Scientist: The target is tubulin-specific chaperone A from Trichonephila clavata.

Target sequence: MSKEILVVLNRKRGSVKTQLTRIKDFINNPDEKDKIKLELKMDTLKSLRIKLSDIRNEYYEVVTKESDLEPLELEILDLEDDCEDIQSSSMEKFAELSQLL

Starting nanobody: QVQLVESGGGSAQPGGSLRLSCAVSGSFDINRRMGWFRQAPGKQRELVARIFGEGDVTNYADSVKGRFTISRDNGWNTVYLQSNSLKPEDSAVYYCNVITRTSQRRRWGSYWGQGTQVTVSS

Colleague: Every structure and binding outcome here comes from computation, not experiment.

Scientist: Numbering each chain sequentially, take the nanobody substitutions Asn59Ser, Arg101Lys and Ser110Asp. Asn59 grazes the target's Tyr60, while in CDR3, Arg101 forms a salt bridge with its Asp81 and Ser110 hydrogen-bonds to its Glu70.

Colleague: The variant ranks far worse than the start, with no reliable pose. Aspartate may repel Glu70, though the substitutions cannot be judged separately.

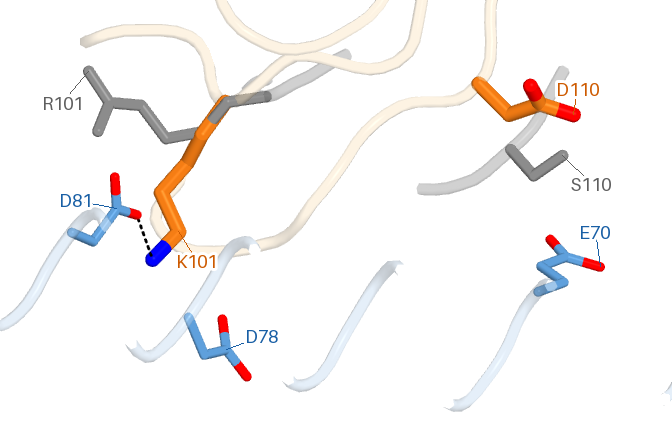
Arg101Lys and Ser110Asp near the target's Glu70, Asp78 and Asp81, with old side chains gray, new ones orange and target residues blue. Throughout, dashed lines are the polar contacts of just the one model drawn; a bond that most other predictions lack is treated as absent in the text.

Scientist: What about Phe52Asn? That CDR2 ring rests against the target's Arg56 and Tyr60.

Colleague: The ranking hardly moves. Asparagine makes no lasting contact, so the ring seems dispensable here.

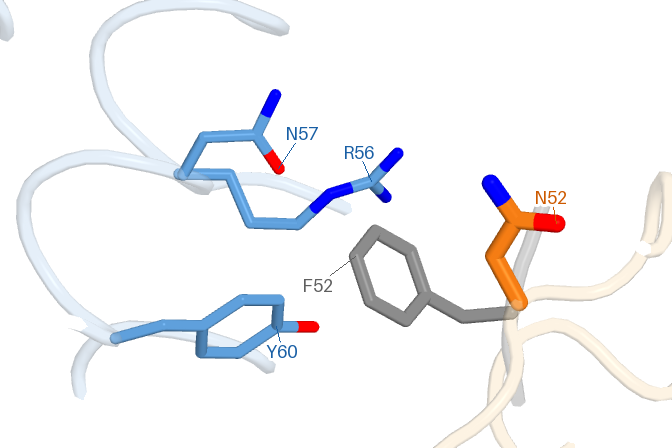
Phe52Asn beside the target's Arg56, Asn57 and Tyr60.

Scientist: And Ser110Lys, replacing the serine that bonds to the target's Glu70?

Colleague: It ranks worse, and its placement is uncertain. Despite the complementary charge, lysine may be too long for a site that suits a small hydroxyl.

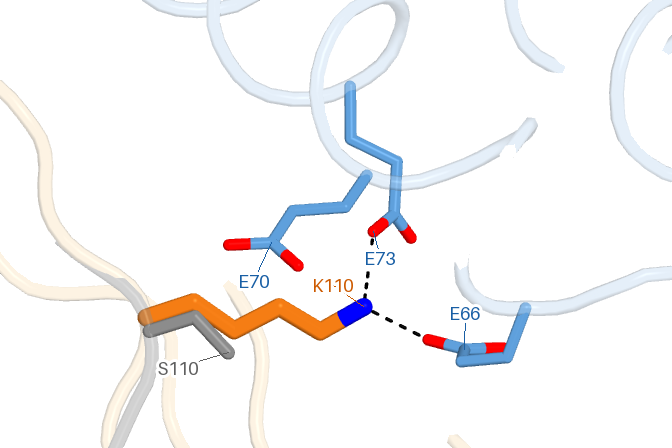
Ser110Lys with the target's Glu66, Glu70 and Glu73.

Scientist: Consider Arg50Tyr, Phe52Pro and Arg106Thr. In CDR2, Arg50 pairs with the target's Glu66 and, like Phe52, touches its Tyr60. CDR3's Arg106 pairs with its Asp85.

Colleague: They rank about level. Tyr50 keeps the Tyr60 contact, while Pro52 and Thr106 hold nothing steadily. The pose shifts, bringing the binder's Asp56 to the target's Arg56 and framework Trp112 onto Glu66, which may compensate.

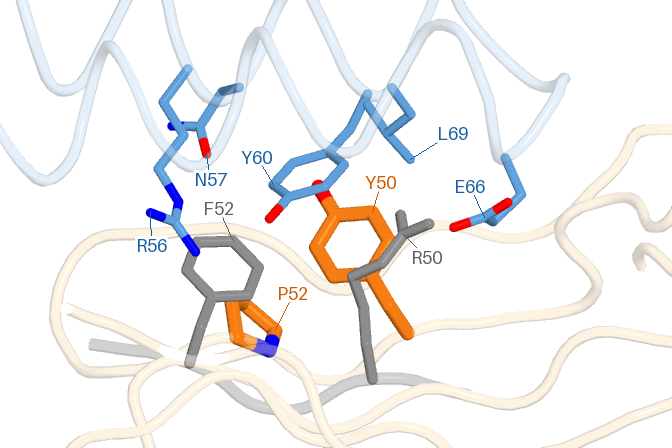
Arg50Tyr and Phe52Pro near the target's Arg56, Tyr60 and Glu66.

Scientist: Within CDR3, how about Ile99Val, Arg106Lys and Gly109Gln? Ile99 sits against the target's Glu73 and Leu74, Arg106 bridges to Asp85, and Gly109 brushes Leu74.

Colleague: Again the rank is essentially unchanged. The new side chains only skim the target, and the binder's Arg32 leaves Leu77. Perhaps in exchange, its Arg107 and Trp108 gain polar bonds to the target's Asp78, and Trp108 another to the Leu77 backbone.

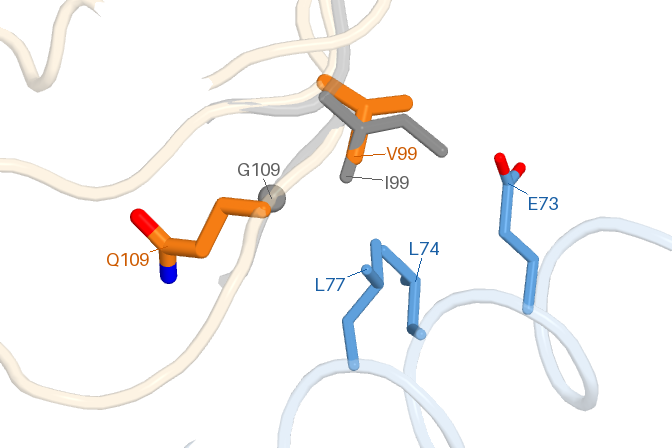
Ile99Val and Gly109Gln by the target's Glu73, Leu74 and Leu77.

Scientist: Next are Phe52Met, Arg101Glu and Trp108Ala. Phe52 touches the target's Arg56 and Tyr60, Arg101 pairs with Asp81, and CDR3's Trp108 covers Leu77, Asp78 and Asp81.

Colleague: That ranks far worse, without a dependable pose. Glutamate probably repels Asp81, and alanine would leave Leu77 less covered.

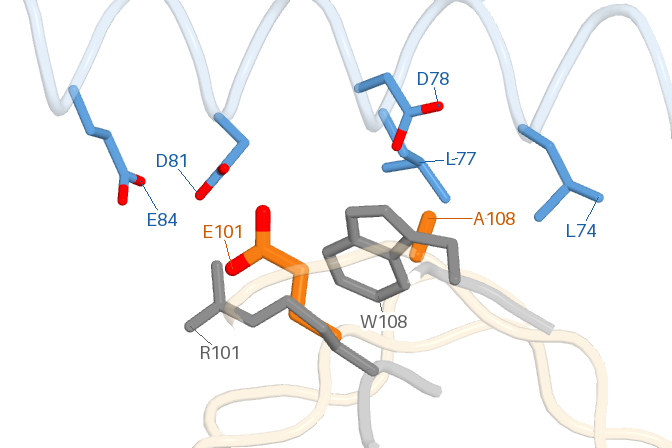
Trp108Ala and Arg101Glu near the target's Leu77, Asp78 and Asp81.

Scientist: What of Arg32Asn with Arg50Glu? Arg32, in CDR1, lies on the target's Leu77 and pairs with Glu84; Arg50 pairs with Glu66.

Colleague: The pair ranks far worse and finds no convincing placement. Removing one positive charge and reversing another likely suits this acidic surface poorly.

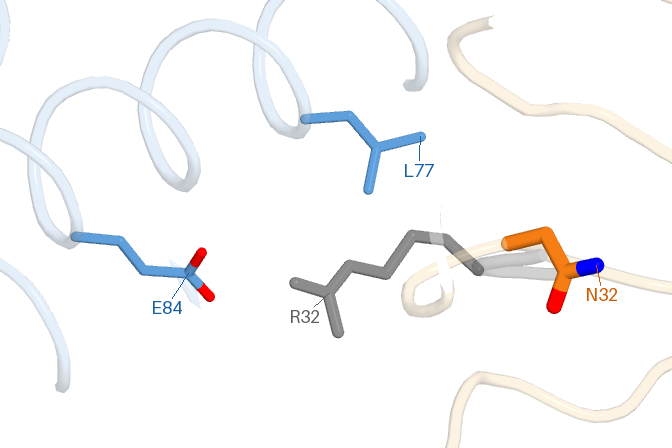
Arg32Asn, laid onto the earlier design's pose, with the target's Leu77 and Glu84.

Scientist: Suppose we take Arg32Tyr, Arg33His and Arg101Tyr. Arg32 bridges to the target's Glu84, neighbouring Arg33 to Glu66 and Glu73, and Arg101 to Asp81.

Colleague: The result is a worse rank and an unsettled pose. These largely uncharged rings presumably cannot replace all that charge pairing at once.

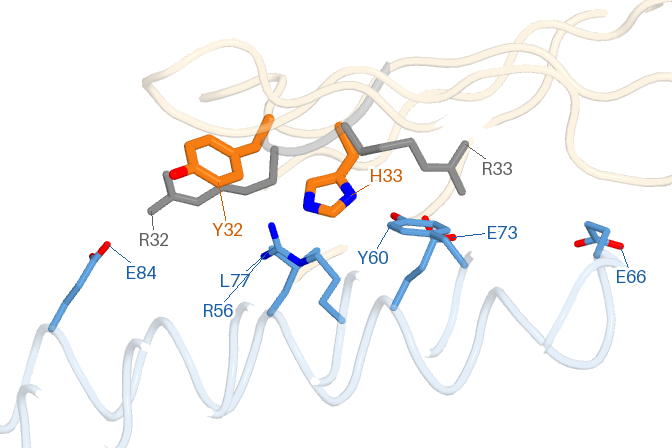
Arg33His and Arg32Tyr near the target's Glu66, Glu73, Leu77 and Glu84.

Scientist: How do Arg33Leu, Ile99Pro and Trp108Arg fare? Arg33 pairs with the target's Glu66 and Glu73, Ile99 meets Glu73 and Leu74, and Trp108 covers Leu77.

Colleague: They rank far worse, with no trustworthy pose. Proline may distort the base of CDR3, and arginine may cover leucine poorly, but neither is isolated.

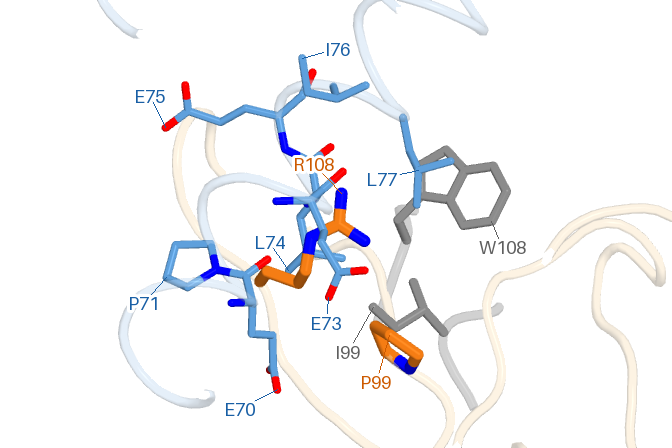
Trp108Arg and Ile99Pro, laid onto the earlier design's pose, near the target's Glu73, Leu74 and Leu77.

Scientist: Take Arg32Phe, Arg50Asn and Trp108Tyr. The arginines pair with the target's Glu84 and Glu66 respectively, and Trp108 hydrogen-bonds to Asp81.

Colleague: This one ranks worse, and its position is unclear. Position 108 stays aromatic, so I suspect the lost charges.

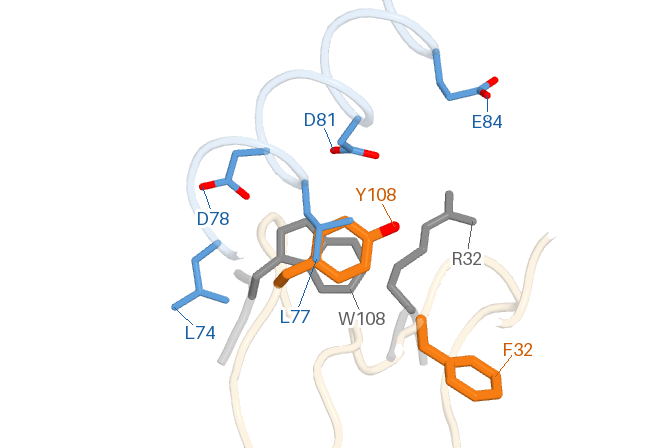
Trp108Tyr and Arg32Phe near the target's Leu77, Asp81 and Glu84.

Scientist: And Phe52Gln with Ile99Asp? Phe52 lies on the target's Arg56 and Tyr60, Ile99 on its Glu73 and Leu74.

Colleague: Far worse is how they rank, with no reliable pose. Since position 52 tolerates asparagine, the likelier cause is aspartate facing a leucine and a glutamate.

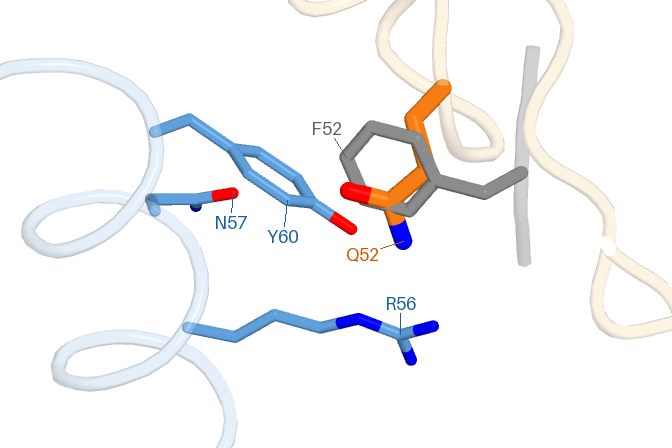
Phe52Gln beside the target's Arg56, Asn57 and Tyr60.

Scientist: Then come Arg50Tyr, Gly109Asp and Ser110Glu. Arg50 pairs with the target's Glu66, Gly109 brushes Leu74, and Ser110 bonds to Glu70.

Colleague: The variant ranks far worse, its placement unresolved. Tyr50 is tolerated in an earlier combination, which points toward the new acids being repelled around Glu70.

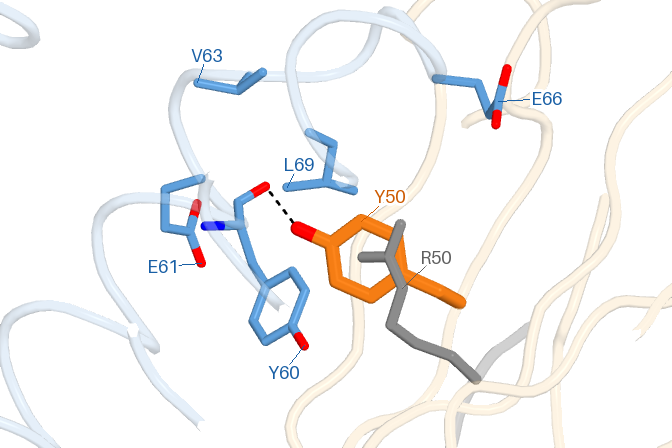
Arg50Tyr near the target's Tyr60, Glu66 and Leu69.

Scientist: What about Gly55Asp, at a CDR2 position with no stable target contact?

Colleague: It ranks better and replaces the start as the working design. Asp55 makes no steady contact either, though the binder's Phe52 trades the target's Tyr60 for Leu77. The contacts don't clearly explain the gain.

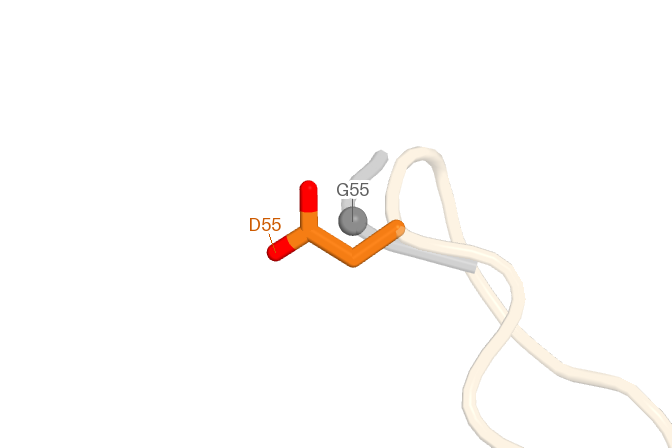
Gly55Asp, with no target residue close enough to be drawn.

Scientist: On that background, consider Phe52Trp, Arg101Lys and Trp108His. Phe52 now touches the target's Arg56 and Leu77, Arg101 pairs with Asp81, and Trp108 spans Leu77, Asp78 and Asp81.

Colleague: Together they rank better, and all join the working design. Trp52 lies against Arg56 and Tyr60, Lys101 keeps the Asp81 bridge, and His108 touches Leu77 while hydrogen-bonding to Asp78.

The pose shifts too. The binder's Arg32 reaches Asp81, and Arg50 leaves Glu66. Arg33 gives up Glu66 and Glu73, bonding to Tyr60 but nearing the target's positive Arg56. The rings may fit this arrangement better, though no single substitution earns the credit.

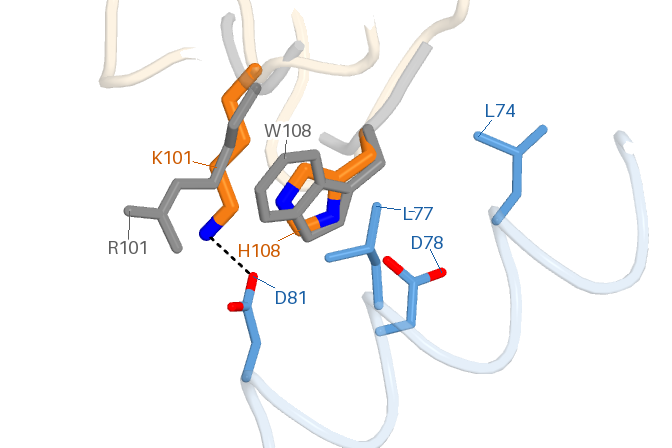
Trp108His and Arg101Lys near the target's Leu77, Asp78 and Asp81.

Scientist: How about Arg32Leu, Ile99Val and Gly109Arg? Arg32 meets the target's Leu77 and Asp81, Ile99 spans Glu73, Leu74 and Leu77, and Gly109 skims Leu74.

Colleague: These rank far worse than the working design. Leu32 only grazes Leu77, Val99 keeps just Leu77, and Arg109 merely brushes Leu74. The binder's Arg33 regains Glu73 but loses Tyr60 and Leu77. With valine tolerated earlier, losing Arg32's salt bridge is a plausible cause.

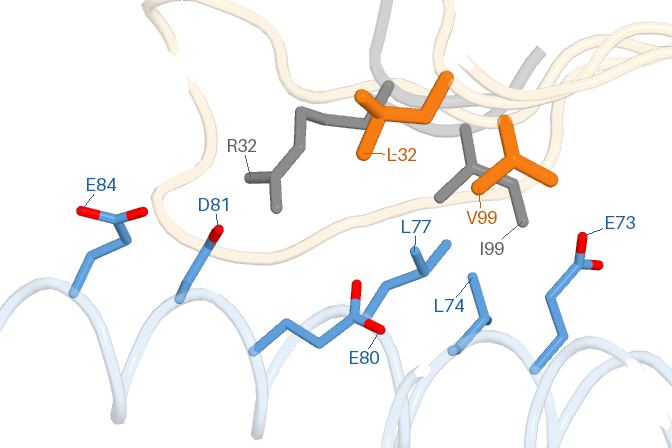
Ile99Val and Arg32Leu near the target's Leu74, Leu77 and Asp81.

Scientist: And Arg32Pro with Arg50Lys? Arg32 holds the target's Leu77 and Asp81, while Arg50 now touches Tyr60 and pairs with Glu73.

Colleague: Their rank is far worse. Lys50 preserves both contacts, whereas Pro32 keeps none, so suspicion falls on position 32, where proline might also bend CDR1.

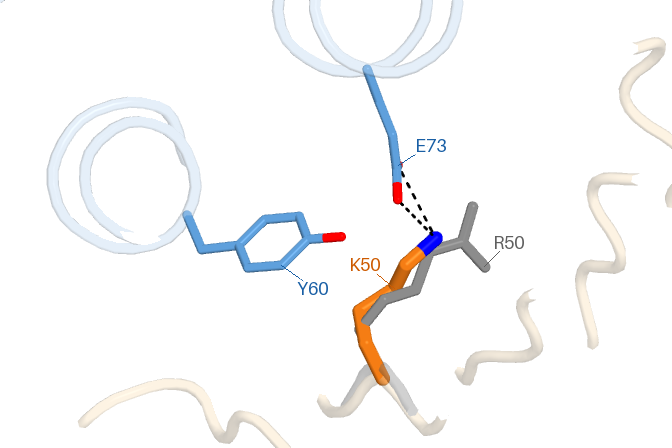
Arg50Lys with the target's Tyr60 and Glu73.

Scientist: What happens with Arg50Ser and Ile99Thr? Arg50 meets the target's Tyr60 and Glu73, and Ile99 its Glu73, Leu74 and Leu77.

Colleague: The design ranks far worse. Ser50 loses contact and Thr99 scarcely reaches Leu77. As the pose moves, the binder's Arg33 lets go of Tyr60, Leu77 and Glu80. Smaller, polar side chains probably leave the centre underfilled.

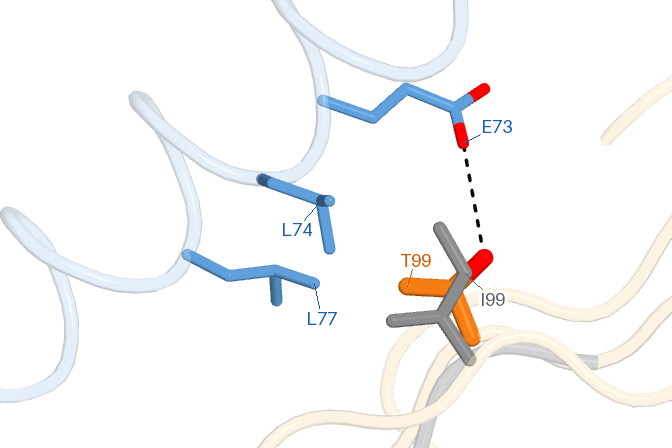
Ile99Thr by the target's Glu73, Leu74 and Leu77.

Scientist: Consider Asp29Val and Arg33Val in CDR1. Asp29 has no steady contact. Arg33 engages the target's Tyr60, Leu77 and Glu80, and sits near its Arg56.

Colleague: This variant ranks better and becomes the working design. Val29 has no steady partner, and Val33 rests on Leu77. The binder's Trp52 gains packing on Glu73 and Ile76 and a hydrogen bond to Tyr60, while Ser110 packs less on Glu70. Val33 may relieve repulsion and make room for tryptophan, but removing Asp29's negative charge could also help.

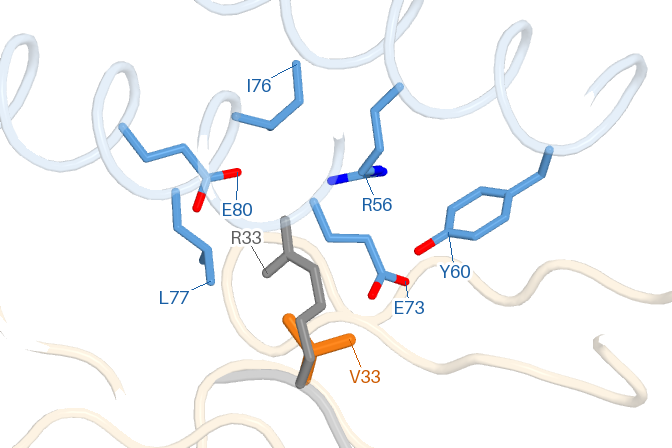
Arg33Val among the target's Arg56, Tyr60, Ile76, Leu77 and Glu80.

Scientist: Which design is best overall?

Colleague: That one, carrying Asp29Val, Arg33Val, Phe52Trp, Gly55Asp, Arg101Lys and Trp108His. It ranks far better than the start, with a confidently predicted interface.

Final sequence: QVQLVESGGGSAQPGGSLRLSCAVSGSFVINRVMGWFRQAPGKQRELVARIWGEDDVTNYADSVKGRFTISRDNGWNTVYLQSNSLKPEDSAVYYCNVITKTSQRRRHGSYWGQGTQVTVSS

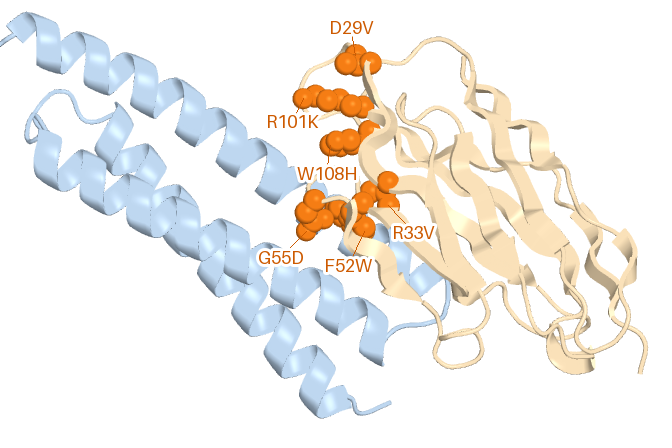
The whole final complex, with the target pale blue, the binder pale orange and side chains differing from the start as orange spheres.

Scientist: What does this target want from a binder?

Colleague: The predictions favor a well-packed centre bordered by complementary charges on the target's helices. The binder's Val33, Ile99 and His108 gather on the target's Leu77, and a large aromatic at 52 reaches from there to Tyr60. Framework Phe37, Leu47 and Trp112 pack around the target's Glu66 and Leu69.

Positive side chains suit the acidic stretch: the binder's Arg32 pairs with Glu80 and Asp81, Arg50 with Glu73, and Arg105 and Arg106 with Asp85. Every variant replacing Arg32 ranks lower, though always alongside other substitutions. A small hydroxyl at 110 suits the target's Glu70. Acids fit opposite its basic patch, where the binder's Glu54 and Asp55 now pair with Arg49 and Arg56.

The predictions argue against acids at binder positions 50, 99, 101, 109 and 110, proline at 32 or 99, and shrinking 50 and 99 together, although that evidence comes from combinations. Nor is positive charge welcome everywhere: lysine at 110 ranks worse on its own, and the best design has valine at 33, where arginine approached the target's Arg56.